Q: The target is an outer membrane usher protein from Gammaproteobacteria, possibly a single domain of it: MDIENSVITTTLTEGAIGYAKLDTRKGYQIMGVIRLADGSHPPLGISVKDETSHKELGLVADGGFVYLNGIQDDSKLTLRWGDKSCFIQPPKSSNLTTGTVILPCIS

The starting nanobody, numbered sequentially along its chain, is: EVQLVESGGGLVQAGESLRLSCAASGSISNLLFVGWYRQPPGKQREGVAAIFIGDRISYAESVKGRFAISKANAKNTVYLQMNSLRPEDTAVYYCKVQDGSDYYWGQGTQVTVSS

Backbone model:
């Protein structure tokens, strides 16, 4: 229920911040290692995208390492390459640890 | 806004070398990634070589030992030295830059390696 219903909230929000892109807000960052079910990882340079906004949040390095920027607590992430795809549920900001986290990417 | 322009492509024989350049115009304030991709005929674009945050360099397995990526920050330019070229290296080569949350592609430069 967002009763700043689409007309009122959208009008006030758009009127007050009409050119603001809602997706320009900062999220949080993760240093991770992406792993598929078979223990492998996506190829170099594959994008990690937000499933909903399609925004690129990072690019895959050797070994599946990735620096993700702009993650929201409700983000779900997708990767596609060739005829393959997989999804990542990132840890929530309240559960972040220091250092590199393993990011299972599930088909 | 950043614009990327690749140059240095051409037609060469197998075993020869080429050096690609990618020049960036505009201001880059938070460089997180710069790299090269290629699109072989009839295939999807694939990553070739990249420099990530902390100057970590990564290469696709098919080019390790033959290709070398470097950058000249003062010139806003990234290079790809391609040695021992093979016919399967034939592709359009693109550079890509990540500046903070913004991503930019170049127009591509054709590399053709004849047997």
């Amino acid at each position: 229920m967002d009763i700043e219903n689409s007309v009122i909230t959208t009008t006030l929000t758009e009127g007050a911040i009409g050119y603001a892109k809602l997706d320009t807000r900062k999220g949080y960052q993760i240093m991770g290692v992406i792993r598929l079910a078979d223990g492998s990882h996506p190829p170099l340079g594959i994008s990690v995208k937000d499933e909903t906004s399609h925004k690129e949040l990072g690019l895959v390095a050797d070994g599946g390492f990735v620096y993700l920027n702009g993650i929201q607590d409700d983000s779900k992430l997708t990767l596609r390459w060739g005829d393959k795809s997989c999804f990542i549920q990132p840890p929530k900001s309240s559960n972040l640890t220091t250092g590199t986290v393993i990011l299972p990417c599930i088909s | 806004e950043v614009q990327l322009v690749e140059s240095g492509g051409g037609l060469v024989q197998a075993g020869e070398s080429l050096r690609l350049s990618c020049a960036a115009s505009g201001s880059i304030s938070n460089l997180l990634f710069v790299g090269w991709y290629r699109q072989p005929p009839g295939k999807q674009r694939e990553g070739v070589a990249a420099i990530f945050i902390g100057d970590r360099i990564s290469y696709a397995e098919s080019v390790k030992g033959r290709f070398a990526i470097s950058k000249a920050n003062a010139k806003n330019t990234v290079y790809l030295q391609m040695n021992s070229l093979r016919p399967e290296d034939t592709a359009v080569y693109y550079c890509k830059v990540q500046d903070g949350s913004d991503y930019y592609w170049g127009q591509g430069t054709q590399v053709t390696v004849s047997s």

A: All structures and binding changes here are computed by a structure prediction model, not measured.

Q: Is it true that F52I/R56K would leave predicted binding unaffected?

A: No, predicted binding rises, and this mutant becomes the baseline. In CDR2, F52 lies against target L44, L59, V60 and A61, whereas the smaller I52 meets A61 and F65. R56 only grazes target F65, and K56 has no lasting partner. Isoleucine may fit this hydrophobic patch more comfortably, but the two mutations cannot be separated.

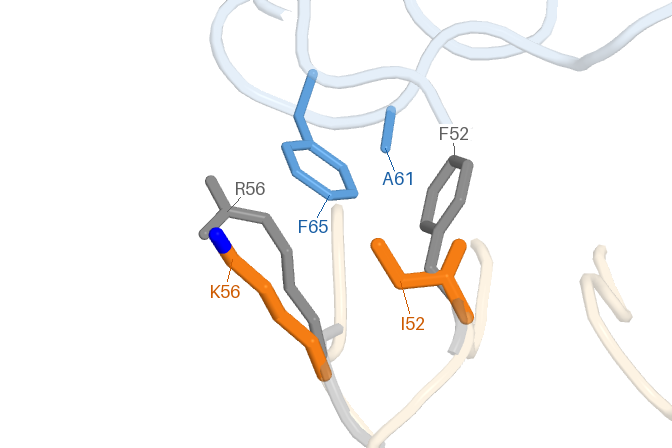
F52I/R56K near target A61 and F65, with the old binder laid onto the new pose; old side chains are gray, new ones orange and target residues blue. Only one of the repeated predictions is pictured each time, with dashes for its possible hydrogen bonds; some don't hold up in repeat predictions, and the text doesn't count them.

Q: Is A50I/S101Y a predicted improvement or a regression against the baseline?

A: A large regression. In CDR2, I50 presses on target L44 and A61, where alanine only brushes L44. In CDR3, S101 gives up its hydrogen bond to target N69, and Y101 spreads over R25, K26, N69 and G70. Binder I52 also loses target A61, and Y103 a hydrogen bond to the target's E56 backbone. The added bulk may displace useful contacts.

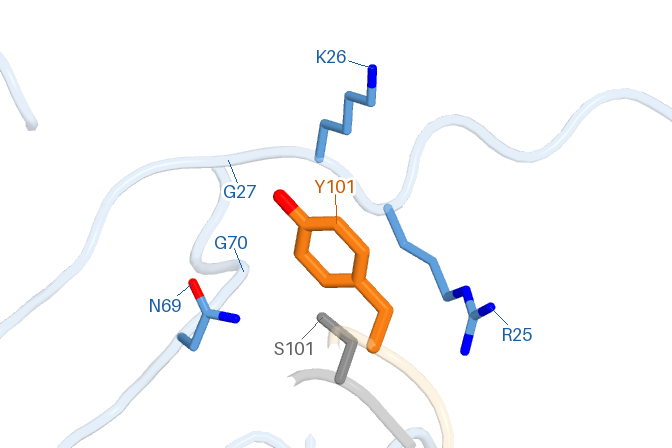
S101Y beside target R25, K26, G27, N69 and G70.

Q: Would K56M/Y103F be a gain or a loss for modelled binding?

A: A gain, and both mutations are carried forward. M56 in CDR2 rests on target F65, giving that ring a flexible, nonpolar partner where lysine makes no stable contact. F103 in CDR3 still lies against target E56 and L59, though without tyrosine's hydrogen bonds to the E56 and G58 backbone. The new packing may outweigh that loss.

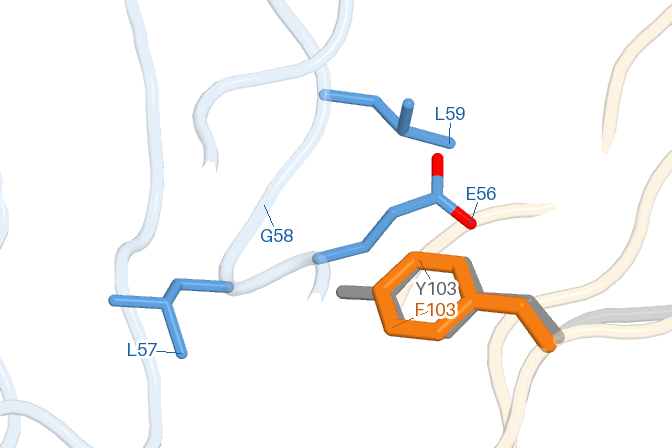
Y103F beside target E56, L57, G58 and L59.

Q: Determine whether predicted binding rises after F33Q/I53P.

A: No, it stays about flat, so the baseline is unchanged. In CDR1, F33 covers target L59, while Q33 instead touches Y67 and hydrogen bonds to its backbone. P53 in CDR2 keeps isoleucine's contact with target Y67. Binder K96 trades target L59 for a hydrogen bond to S47, binder D102 pairs with target K55, and I52 reaches target V66. These gains seem to balance the lost cover on L59.

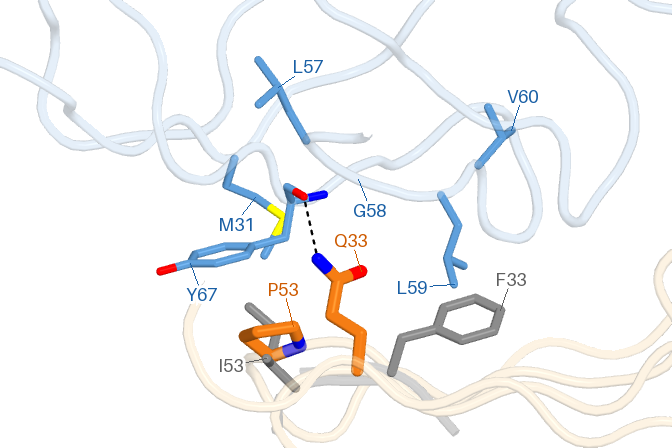
F33Q/I53P among target M31, L57, G58, L59, V60 and Y67.

Q: Is it true that I53P/S101D would leave expected binding unaffected?

A: Yes, essentially unaffected, and neither mutation is kept. Proline again preserves the contact with target Y67. D101 hydrogen bonds to target N69 as serine does and adds a salt bridge to K55, while binder I52 picks up target M31. The extra contacts bring no clear benefit, perhaps because a salt bridge barely repays the cost of shedding water.

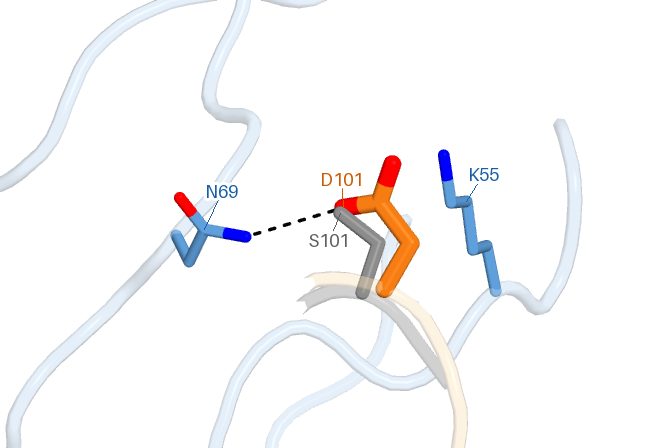
S101D with target K55 and N69.

Q: In modelled binding, is I52M/G54Y an improvement or a regression?

A: An improvement, making this the new baseline. I52 touches target A61 and F65, whereas the longer, more pliable M52 reaches M31, A61, V66 and Y67. Nearby in CDR2, glycine has no steady partner, but Y54 settles against target M31. Together they plausibly bury more of the hydrophobic face of the target's strands.

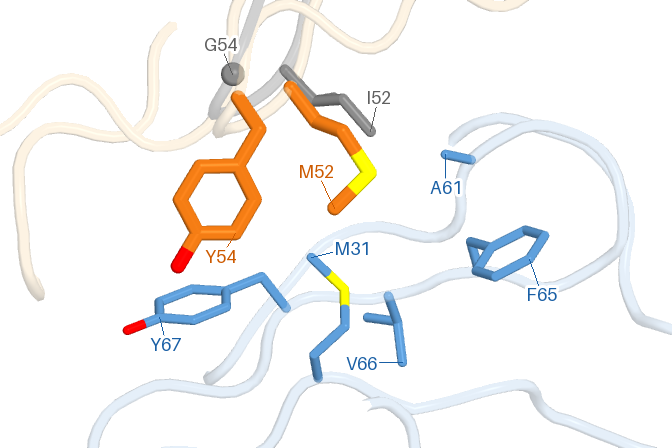
I52M/G54Y with target M31, A61, F65, V66 and Y67.

Q: Would S58Y/F103I be a predicted gain or a loss?

A: A heavy loss, with no reliable placement of the nanobody. In the baseline, S58 of CDR2 nestles against target L44, A61 and D62 and hydrogen bonds to the D62 backbone, while F103 covers target E56 and L59. Tyrosine may be too big for the first site, and isoleucine may lack the reach for the second.

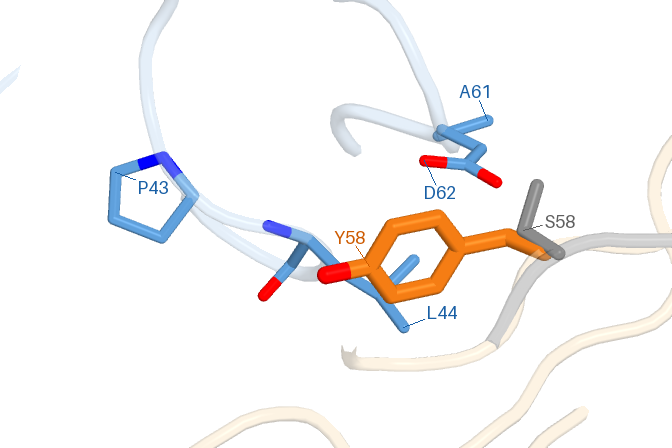
S58Y near target P43, L44, A61 and D62, with the mutant laid onto the baseline pose.

Q: Determine whether computed binding rises after G100Q/F103Y.

A: No, it falls sharply, and the pose becomes uncertain. The baseline's G100 in CDR3 hydrogen bonds through its backbone to target N69, and F103 lies on target E56 and L59. Earlier baselines accommodate Y103, so suspicion falls more on Q100, which may restrict a loop shape that glycine allows.

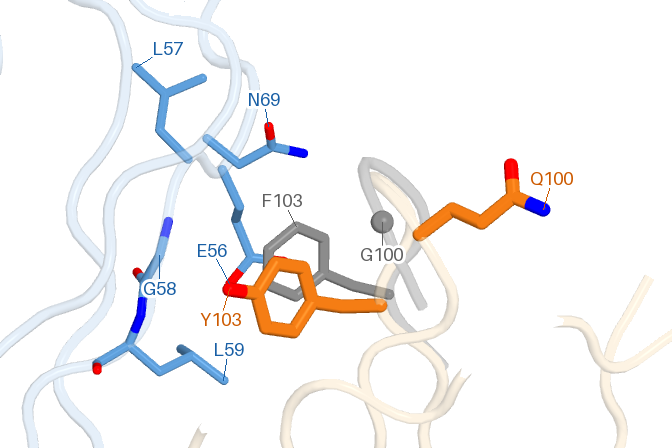
G100Q/F103Y near target E56, L57, G58, L59 and N69, with the mutant laid onto the baseline pose.

Q: Is it true that I53L/M56Y would leave predicted binding unaffected?

A: Yes, it is about the same, and the baseline stays. L53 meets target Y67 as isoleucine does. Y56 keeps methionine's contact with target F65 and adds A61 and D62, with a hydrogen bond to the D62 backbone. Binder M52 meanwhile exchanges target Y67 for F65, so the packing seems redistributed more than improved.

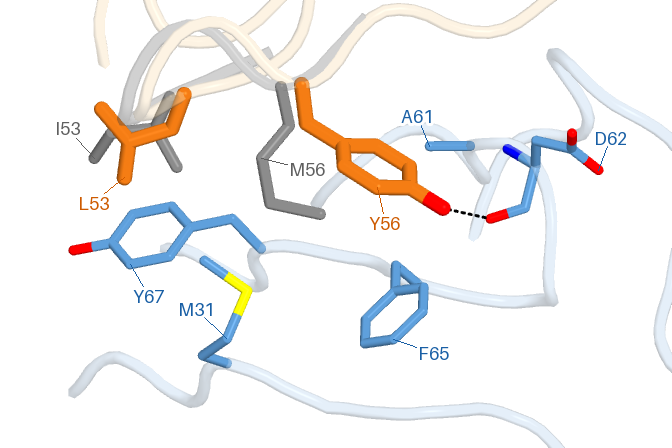
I53L/M56Y with target M31, A61, D62, F65 and Y67.

Q: Is Y59H/F103V an improvement or a regression in expected binding?

A: A severe regression. Binder position 59 in CDR2 only skims target L44 and D62 with either side chain. V103 still touches target E56 but no longer reaches L59, and that lost hydrophobic contact is a plausible cause. Binder S58 also loses target L44, and S101 its hydrogen bond to target N69.

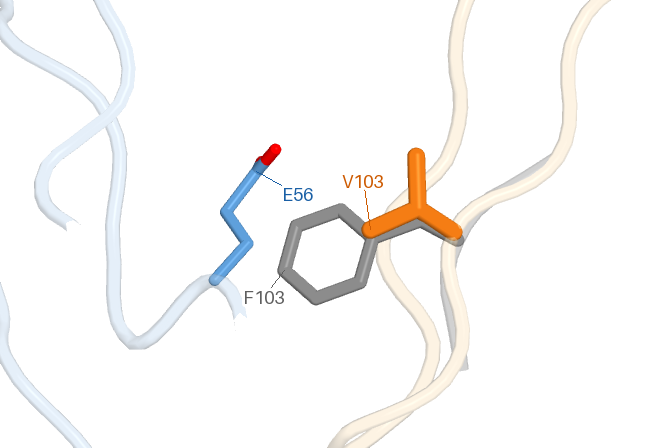
F103V beside target E56, with the old binder laid onto the new pose.

Q: Would L32Y/F103V be a gain or a loss for predicted binding?

A: A large loss, and the model finds no convincing complex. In the baseline, L32 of CDR1 fits against target Y67 and N69, where a tyrosine may be too bulky. Valine also removes the ring that binder F103 lays over target E56 and L59. Since V103 appears in the previous poor mutant too, L32Y cannot be singled out.

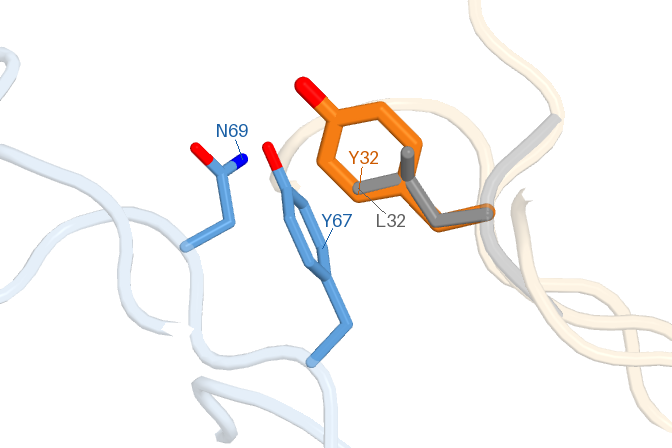
L32Y near target Y67 and N69, with the mutant laid onto the baseline pose.

Q: Determine whether modelled binding rises after F33M/S58F.

A: No, it drops steeply, leaving no trustworthy pose. F33 normally contacts target L59, and S58 hydrogen bonds to the target's D62 backbone. Phenylalanine has no hydroxyl and needs far more room than serine. Position 33 tolerates glutamine in an earlier mutant, so another ring at 58 is the likelier problem, though this is not isolated.

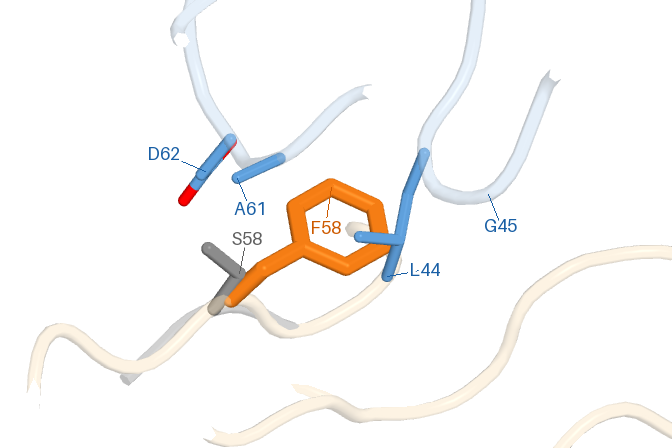
S58F near target L44, G45, A61 and D62, with the mutant laid onto the baseline pose.

Q: Is it true that L32I/F33V would leave computed binding unaffected?

A: No, computed binding drops a long way, and the nanobody has no dependable position. The baseline's L32 touches target Y67 and N69, and F33 touches target L59. Both replacements are hydrophobic, but they branch close to the backbone, which may alter the shape of CDR1, and valine is much shorter than phenylalanine.

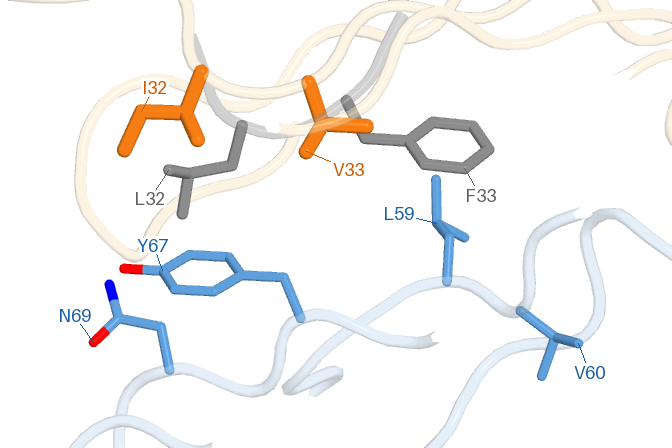
L32I/F33V with target L59, V60, Y67 and N69.

Q: Against the baseline, is L32R/S58G a predicted improvement or a regression?

A: A major regression. R32 keeps leucine's contact with target Y67 but loses N69. G58 has no hydroxyl, loses the hydrogen bond and only grazes target L44 and D62, suggesting that smallness alone is not enough there. Binder M52 also leaves target M31, and G100 loses its bond to target N69.

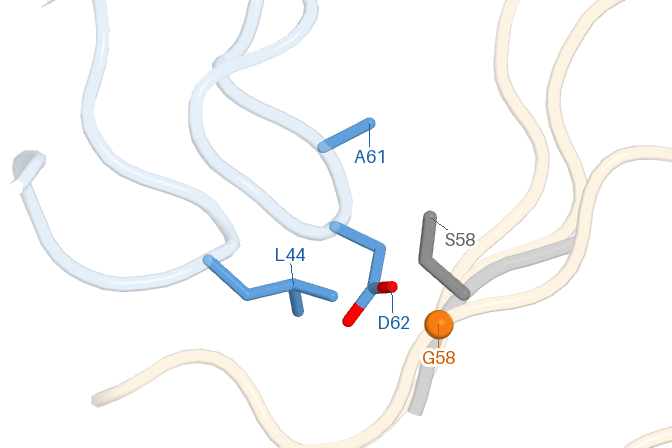
S58G beside target L44, A61 and D62.

Q: Would Y59F/G100L be a gain or a loss for expected binding?

A: A large loss. Little changes locally: binder F59 brushes target L44 and D62 as tyrosine does, and L100 retains the backbone hydrogen bond to target N69. Farther off, binder M52 loses target M31 and Y67, and S58 loses target L44. The nanobody may be seated differently, but the mutated residues' own contacts do not explain why.

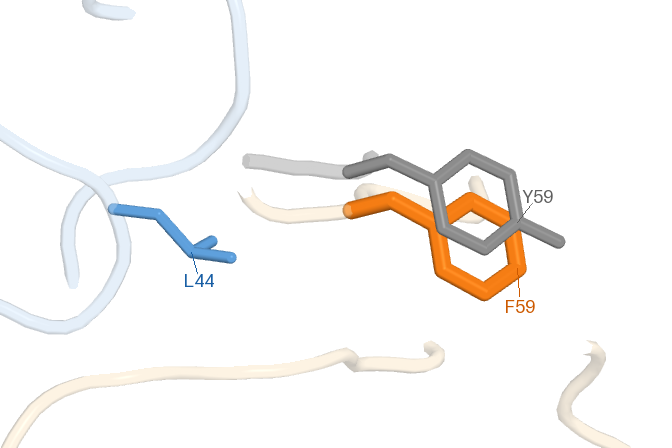
Y59F beside target L44.

Q: Determine whether predicted binding rises after L32N/G100K.

A: No, it falls far below the baseline. N32 holds on to target Y67 but not N69, and K100 hardly reaches N69, losing glycine's backbone hydrogen bond. Binder S101 loses its bond to N69 too, and M52 leaves target M31. The near-complete release of N69 is a likely contributor.

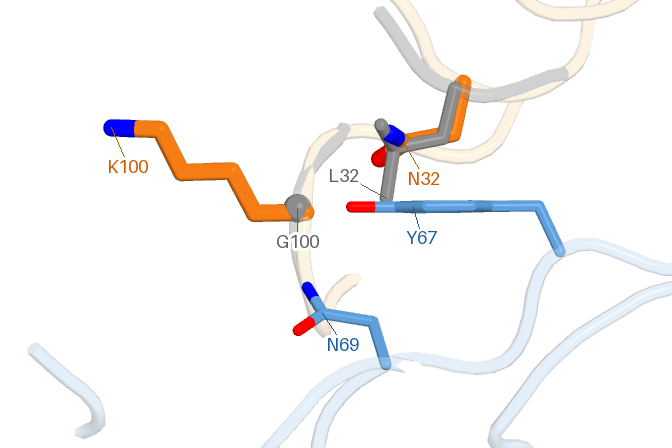
L32N/G100K with target Y67 and N69.

Q: Is it true that K96R/Q98S would leave modelled binding unaffected?

A: No, modelled binding drops sharply, with no well-defined pose. In the baseline's CDR3, K96 forms a salt bridge with target E56 and rests on L59, while Q98 lightly touches target L57, G58, L59 and N69. Arginine keeps the charge but its broader tip may not fit, or serine may remove support for the loop.

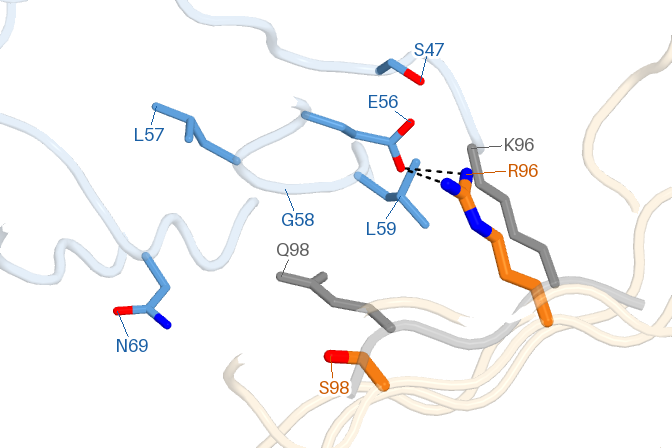
K96R/Q98S with target S47, E56, L57, G58, L59 and N69.

Q: Is Q98W/G100S an improvement or a regression in predicted binding?

A: A large regression. W98 turns glutamine's faint contacts into firm packing on target L57, G58, Y67 and N69, and S100 keeps the backbone hydrogen bond to N69. Yet binder L32 loses target N69, and M52 loses target M31 and V66. The big ring may wedge the surfaces apart, although every mutant lacking G100 fares badly.

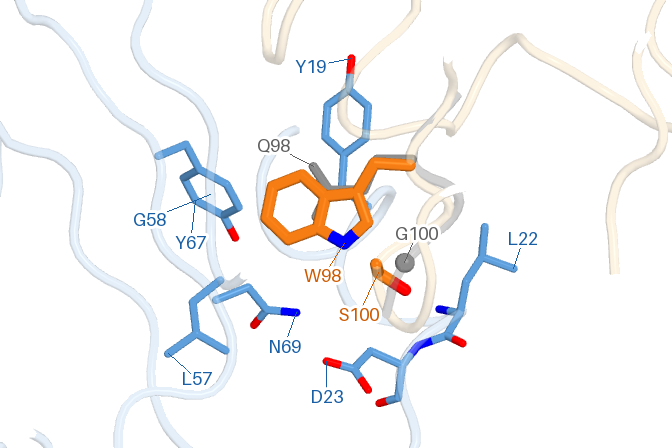
Q98W/G100S among target Y19, L22, D23, L57, G58, Y67 and N69, with the old binder laid onto the new pose.

Q: Which design is best overall?

A: The baseline reached with I52M/G54Y. It carries F52M/G54Y/R56M/Y103F relative to the start, has a confidently modelled interface and is predicted to bind far better. Its sequence is: EVQLVESGGGLVQAGESLRLSCAASGSISNLLFVGWYRQPPGKQREGVAAIMIYDMISYAESVKGRFAISKANAKNTVYLQMNSLRPEDTAVYYCKVQDGSDFYWGQGTQVTVSS

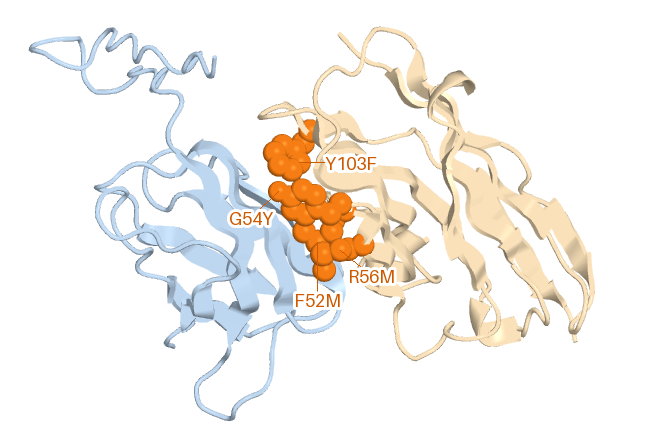
The final complex, with the target pale blue, the binder pale orange and side chains that differ from the start as orange spheres.

Q: What does this target want from a binder?

A: The predictions favor hydrophobic cover for the target's strands around M31, A61, F65, V66 and Y67. Binder M52, Y54 and M56 provide it, with L32 and I53 on target Y67. There is some latitude, since mutants with proline or leucine at 53, or tyrosine at 56, perform on par. Target L59 is covered by binder F33, K96 and F103, and an aromatic ring at 103 looks preferable.

Polar contacts surround that patch. Binder K96 pairs with target E56, framework K64 pairs with target D62, and framework Y37 hydrogen bonds to the target's G45 backbone. The predictions favor a small hydrogen-bonding serine at binder 58 for the D62 backbone, and glycine at 100 followed by serine or aspartate for target N69.

They disfavor mutants with a ring or glycine at binder 58, a branched aliphatic residue at 103, or any tested replacement of L32 or G100. Changes at binder 50, 59, 96 and 98 also appear only in poor mutants. All of these come in pairs, so individual blame remains an inference, but added bulk that costs existing contacts is a recurring thing to avoid.